# A nanobody against a Corynebacterium helix-turn-helix protein

Our target was a helix-turn-helix domain-containing protein from Corynebacterium, possibly just one domain of it.

Target sequence: MGTNAMKVPIRWADYGPVLTPREVAEILSISRSTLSSWRRLPSPPLEPVIAEGRVVRYSRVDVRRLLEGR

Starting nanobody: QVKLEESGGGSVQAGGSLRLSCAASGHISIPYPMGWFRQVPGKEREGVARINTQDGSAWYADSVRDRFTISQDNAKNTVYLQMNSLKLEDTAIYYCTLLYLDTSRGNKLYNVWGQGTQVTVSS

Structure prediction before any mutation:
């Protein structure tokens, strides 16, 4: 079981305007499987901005707002 | 409405130890990570330690990895941060956080922050 490598402090400028599932999981300190399970809920609590086949991307703004409690 | 209550902060000489506690109260449907961020006035908040409350796995900032230990008591919805070998640079306001999913009115994620507890390390 490896240590999660979340960057501290989060340098938001080091990320592009869209985030991969791996990046989101690291930022929120959750597993990628947890993040994936949210998409299967009837009302997904965090919507990707791109979901085309296996390509999934999230808005940096949405993830930042969540982490900052907004 | 979920609330977080931090305790255990205070003043200590460099090399000393403190133990922080953070208790979550209120209706918590599905809790995810709990942990601490810290903030020195005039600087951005930085992560210190977080624990995945589901499986107990923990993450630490490199600057605290060998000195701080995060642990949990799931029966009390409480996490602890044991801070040993404290340094002047550990002086900050420490904020407890909790990410949780509220399923009672749809599915909404919340990342809740406590009001913070001061830790002051002096020489």
């Amino acid at each position: 079981m490896g240590t999660n490598a979340m960057k501290v402090p989060i340098r938001w400028a080091d990320y592009g305007p869209v985030l991969t599932p791996r990046e989101v999981a690291e930022i929120l300190s959750i597993s990628r499987s947890t993040l994936s399970s949210w998409r299967r809920l009837p009302s997904p609590p965090l919507e990707p901005v791109i979901a085309e086949g296996r390509v999934v991307r999230y808005s940096r703004v949405d993830v930042r707002r969540l982490l900052e409690g907004r | 409405q979920v609330k977080l209550e931090e305790s255990g902060g205070g003043s200590v000489q460099a090399g000393g130890s403190l133990r922080l506690s953070c208790a979550a109260s209120g209706h918590i449907s599905i809790p995810y990570p709990m942990g601490w961020f810290r903030q020195v006035p005039g600087k951005e908040r930085e992560g210190v330690a977080r624990i995945n409350t589901q499986d107990g796995s923990a993450w630490y900032a490199d600057s605290v990895r060998d000195r701080f230990t995060i642990s949990q008591d799931n029966a009390k919805n409480t996490v602890y941060l044991q801070m040993n070998s404290l340094k002047l640079e550990d002086t900050a306001i420490y904020y407890c956080t909790l990410l949780y999913l509220d399923t009672s009115r749809g599915n909404k994620l919340y990342n809740v922050w406590g009001q913070g507890t001061q830790v002051t390390v002096s020489s």

Residues are numbered sequentially along each chain, without an antibody numbering scheme. Every structure and every effect on binding described here was computed, and none was measured.

Let's start with the site. The nanobody's CDR1 lay against the target's S29, I30, T34 and W38, with binder Y32 hydrogen-bonding to W38. CDR2 reached target S29 and the N-terminal stretch. CDR3 covered a hydrophobic patch formed by target W38, L41, P45 and L66, while binder N111 and framework W113 hydrogen-bonded to the backbone of target L67.

Each candidate was built on, and compared with, the best design so far, which we'll call the baseline. All substitutions were in the nanobody.

## CDR2 and the hydrophobic patch

We began with R50K in CDR2, where the arginine rested against target S29. This candidate was a far poorer predicted binder, and no reliable complex emerged. Lysine keeps the positive charge, so arginine's reach or its flat guanidinium group may have mattered more than charge alone.

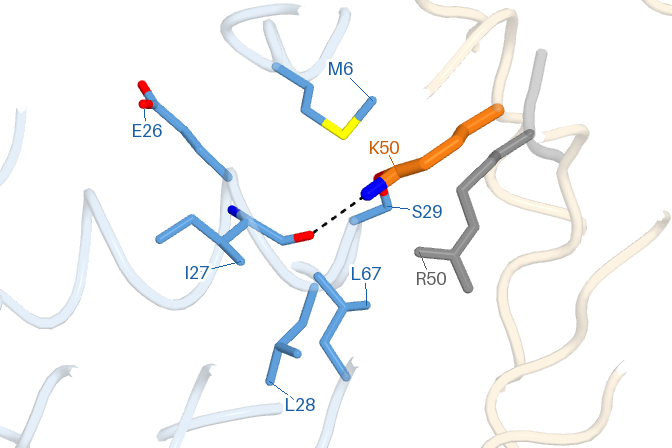
R50K near target M6, L28, S29 and L67, with the old side chain in gray, the new one in orange and target residues in blue. Here and below, any dashes link polar atoms that lie close in one sampled model; only those that persist from model to model count as bonds in the text.

Next came T53L+L101M. T53, in CDR2, had no consistent contact with the target, and L101, in CDR3, touched target P45. The pair ranked higher and became the baseline. L53 still made no lasting contact, but M101 now lay against target W38 and L41 as well as P45. Elsewhere, binder F37 picked up target I10, and binder A61 picked up target V8. Methionine's longer, flexible chain plausibly fitted the patch better, although neither substitution was tested alone.

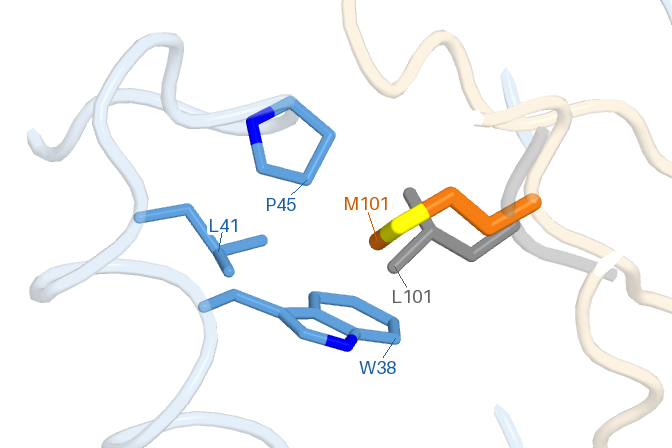
L101M beside target W38, L41 and P45.

R50L replaced the arginine, which in this baseline touched target M6 as well as S29. It ranked far lower, and its placement on the target was uncertain. A shorter, purely nonpolar side chain was apparently a poor match for this spot beside a serine.

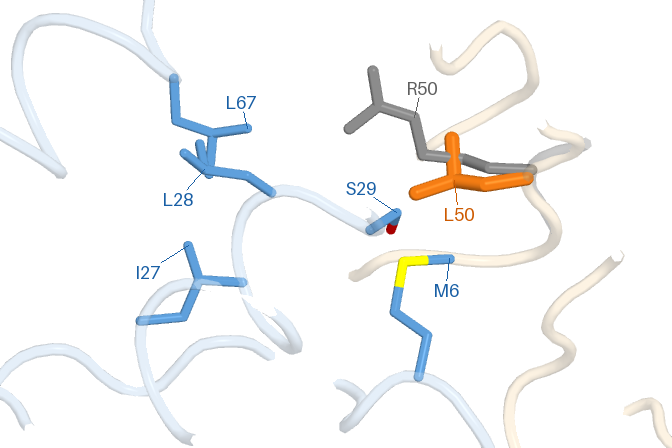
R50L overlaid on the baseline pose, near target M6, L28 and S29.

## CDR1 and the CDR3 leucines

P33Y+L109V changed two loops at once. In CDR1, P33 sat against target S29 and I30; in CDR3, L109 spanned target W38, P45 and L66. The result was a much poorer predicted binder with no trustworthy pose. Tyrosine adds bulk and valine shortens the reach into the patch, and this candidate couldn't separate those effects.

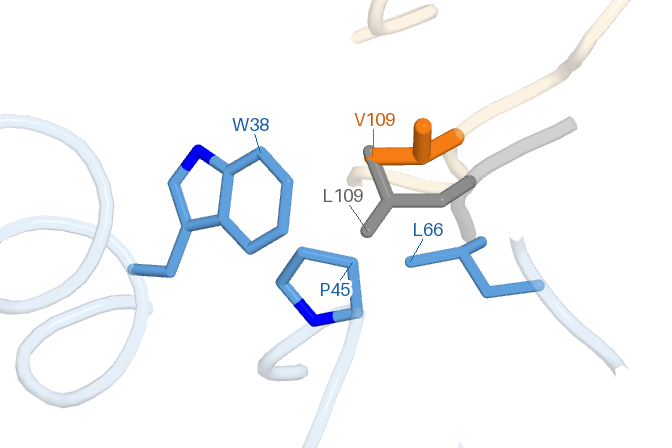
L109V near target W38, P45 and L66.

L99V shortened another CDR3 leucine, one that leaned on target L66. On its own, it ranked much lower and left the complex poorly defined. Valine is also hydrophobic, but it branches closer to the backbone and probably couldn't fill the same space.

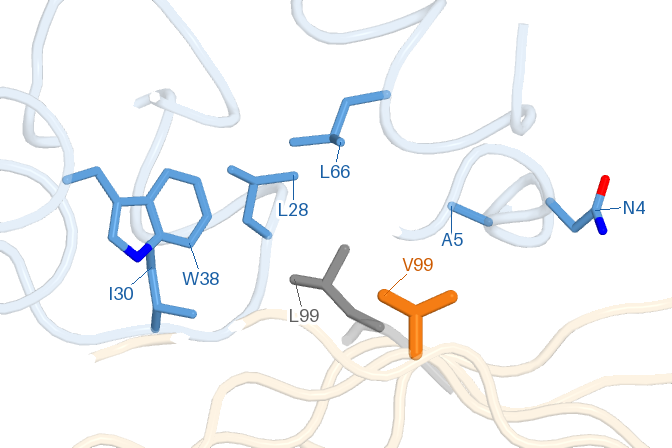
L99V with target L28, I30, W38 and L66 nearby.

L99V+N107Y combined that loss of length beside target L66 with an aromatic ring in place of the CDR3 asparagine touching target L41. This too was a far poorer predicted binder, without a dependable binding mode. L99V had been enough to do that alone, so we learned only that tyrosine didn't rescue it.

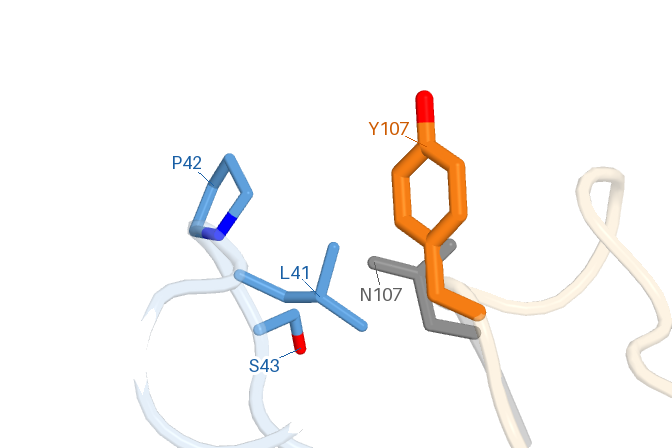
N107Y overlaid on the baseline pose, near target L41, P42 and S43.

N107S+L109D trimmed the asparagine next to target L41 and put an acid where leucine met target W38, P45 and L66. The candidate ranked far below the baseline and couldn't be placed with confidence. Burying a carboxylate among nonpolar groups is costly, which made aspartate the likelier cause, though the serine may have contributed.

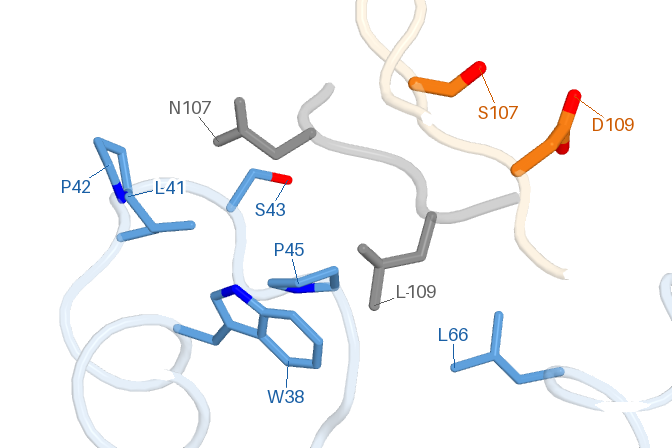
N107S+L109D overlaid on the baseline pose, near target W38, L41, P45 and L66.

What about L109M, which kept a hydrophobic side chain facing target W38, P45 and L66? It was a much poorer predicted binder, with no convincing arrangement of the two proteins. Greasiness alone was evidently insufficient, and leucine's branched shape may be what suited this position.

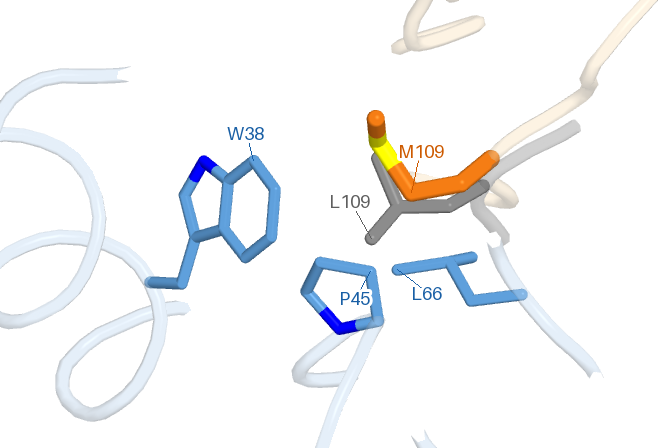
L109M against target W38, P45 and L66.

## Along CDR3 and across to target S29

S104D added a negative charge at a CDR3 serine that had no regular contact with the target. It ranked about level with the baseline and wasn't carried forward. The aspartate also stayed clear of the target, presumably leaving its charge in solvent.

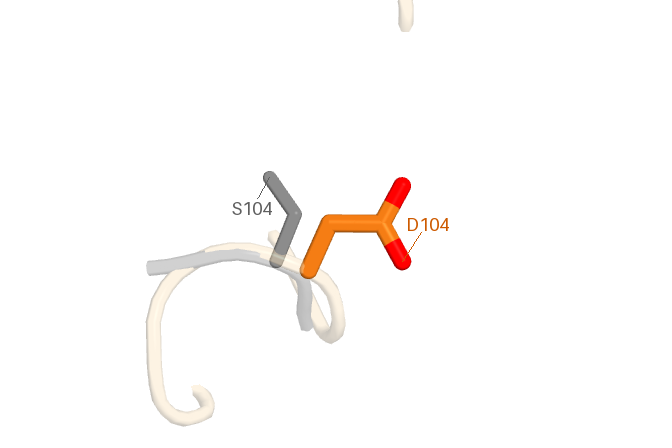
S104D, with no target residue close enough to be drawn.

P33Y was then tried alone, replacing the proline that rested on target S29 and I30. It ranked far lower and gave no credible pose. So this substitution could account for the earlier result with L109V, leaving the valine's own effect unknown. The likely problem was too little room for an aromatic ring.

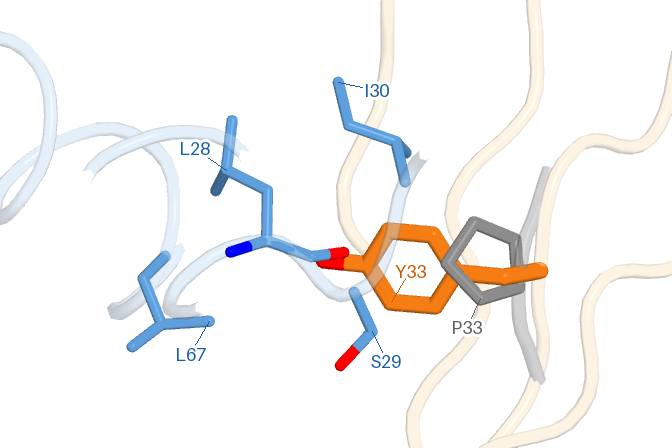
P33Y overlaid on the baseline pose, near target L28, S29 and I30.

R50H+N107T altered the arginine beside target M6 and S29 together with the asparagine beside target L41. The pair made a far poorer predicted binder, and the interface was unresolved. Histidine is shorter than arginine and mostly neutral, so the result fitted the earlier changes at position 50, but threonine's share couldn't be separated.

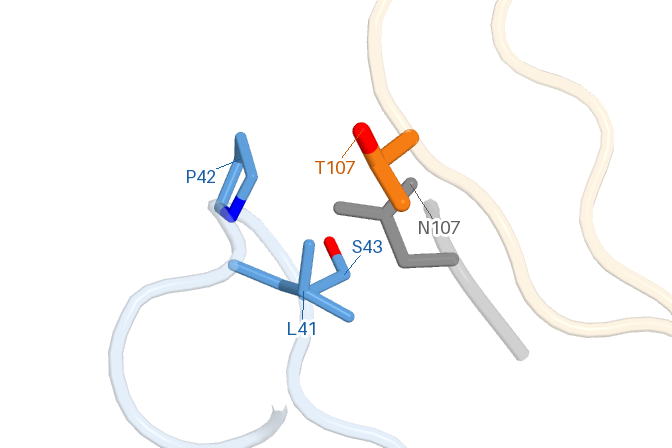
N107T near target L41, P42 and S43.

## The edge at target L67 and the neighboring loops

Y110V+N111F acted on the end of CDR3. Y110 only grazed target L66, whereas N111 touched target L67 and hydrogen-bonded to its backbone. This candidate ranked much lower, with no reliable placement. A phenylalanine side chain can't make that hydrogen bond, which offered one explanation; losing the tyrosine might also have disturbed the loop.

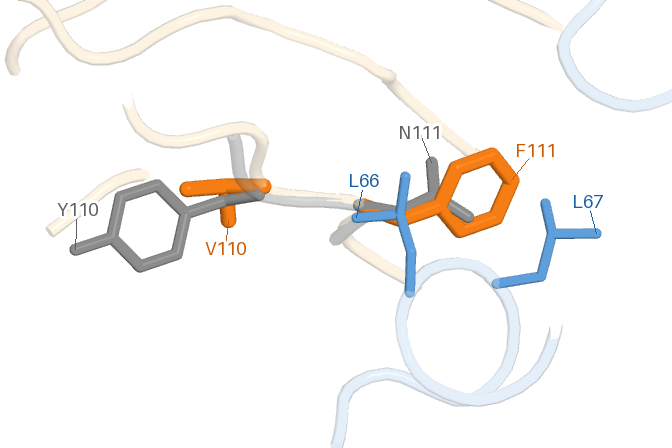
Y110V+N111F beside target L66 and L67.

P33A swapped the CDR1 proline against target S29 and I30 for alanine. It was a better predicted binder and became the new baseline, retaining T53L+L101M. A33 kept the contact with S29 but not I30. Binder F37 also lost target I10, and binder E46 and A61 lost target V8. These losses didn't explain the gain. Given the tyrosine result, a small residue may simply have let the loop settle more comfortably.

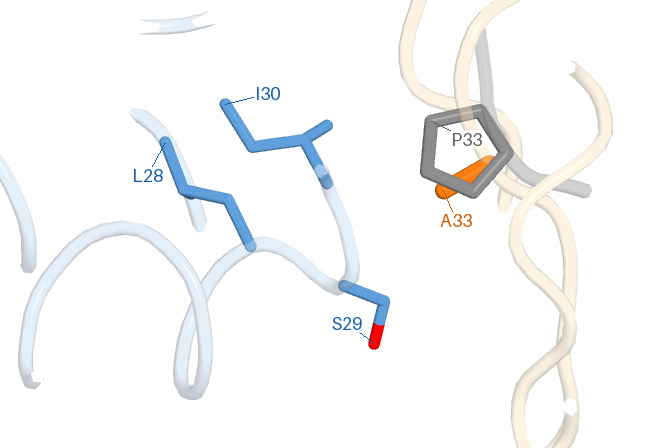
P33A next to target L28, S29 and I30.

G106T+N111L replaced a CDR3 glycine that brushed target S43 and the asparagine bonded to the backbone of target L67. It ranked far lower, and the pose was again uncertain. As with phenylalanine, leucine removed the polar amide at position 111. But threonine could also have restricted a backbone that relied on glycine, so neither substitution could be singled out.

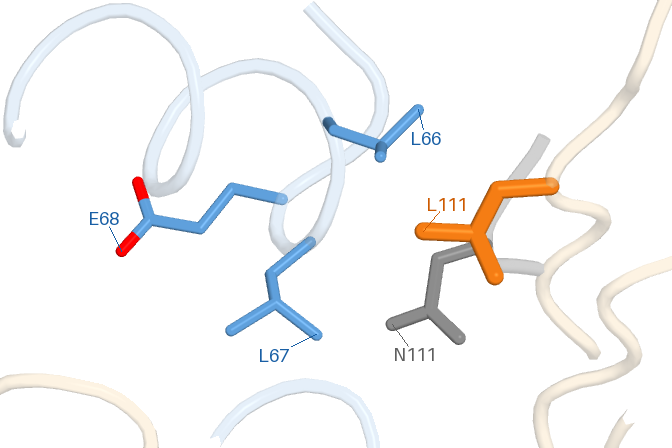
N111L near target L66, L67 and E68.

## Binder positions 50 and 101

R50F put an aromatic ring in place of the arginine, which now touched only target S29. It was a much poorer predicted binder and yielded no well-defined complex. Phenylalanine offers a flat surface but no charge, and lysine had offered charge without flatness. Arginine's combination of length, shape and polarity seemed to count, though its modest contact with S29 didn't fully explain such sensitivity.

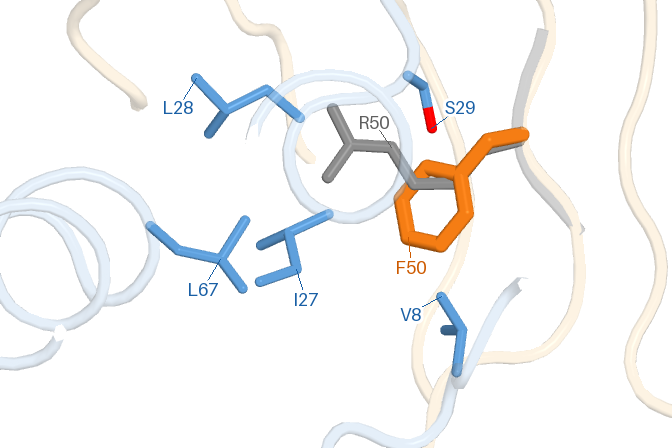
R50F overlaid on the baseline pose, near target V8, L28, S29 and L67.

M101W enlarged the CDR3 methionine lying across target W38, L41 and P45. The candidate ranked far lower, with no dependable fit to the target. A broad, rigid indole probably couldn't enter a space that accommodated both leucine and methionine.

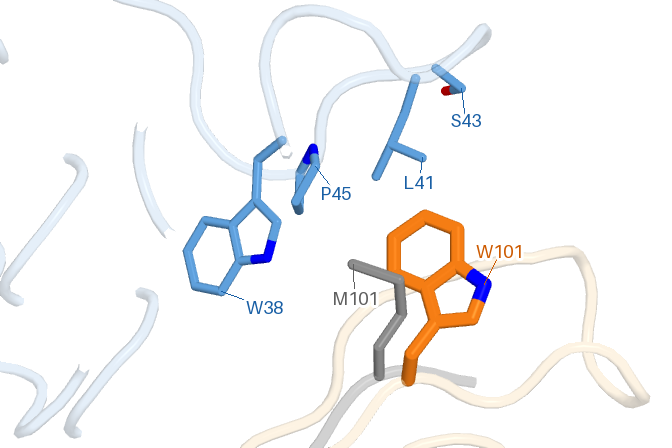
M101W near target W38, L41, S43 and P45.

## What this target wants

The best design overall carried P33A+T53L+L101M. It was a far better predicted binder than the starting nanobody, and its interface was modelled with confidence.

Final sequence: QVKLEESGGGSVQAGGSLRLSCAASGHISIPYAMGWFRQVPGKEREGVARINLQDGSAWYADSVRDRFTISQDNAKNTVYLQMNSLKLEDTAIYYCTLLYMDTSRGNKLYNVWGQGTQVTVSS

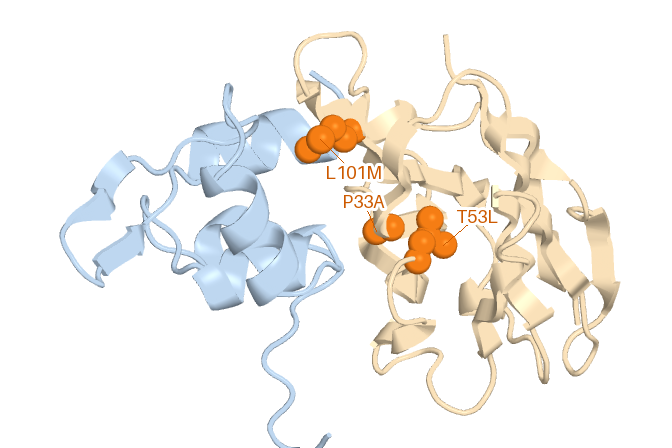
The whole final complex, with the target in pale blue, the nanobody in pale orange and the side chains that differ from the start as orange spheres.

So what did the predictions favor? On the hydrophobic patch of target W38, L41, P45 and L66, they favored closely fitting aliphatic side chains: leucine at binder positions 99 and 109, and methionine at 101, remembering that it arrived together with T53L. Even the mild substitutions L99V and L109M were strongly disfavored, as was the bulk of M101W.

Beside target S29, they favored a small residue at binder position 33, with alanine ahead of proline and tyrosine far behind. At position 50 they favored arginine, and lysine, leucine and phenylalanine were each poor replacements.

Around the rim, the final model kept hydrogen bonds from binder Y32 to target W38, and from binder N111 and W113 to the backbone of target L67. Binder N107 touched target L41, F37 touched target L67, and W59 touched target M6 and V8. These are reasonable contacts to preserve, although Y32, F37, W59 and W113 were never varied, and N107 and N111 changed only in pairs. Binder position 104, away from the target, tolerated a charge. Within the interface, the predictions favored matching each side chain's size and shape, keeping the polar contacts, and avoiding large rings at positions 33, 50 and 101.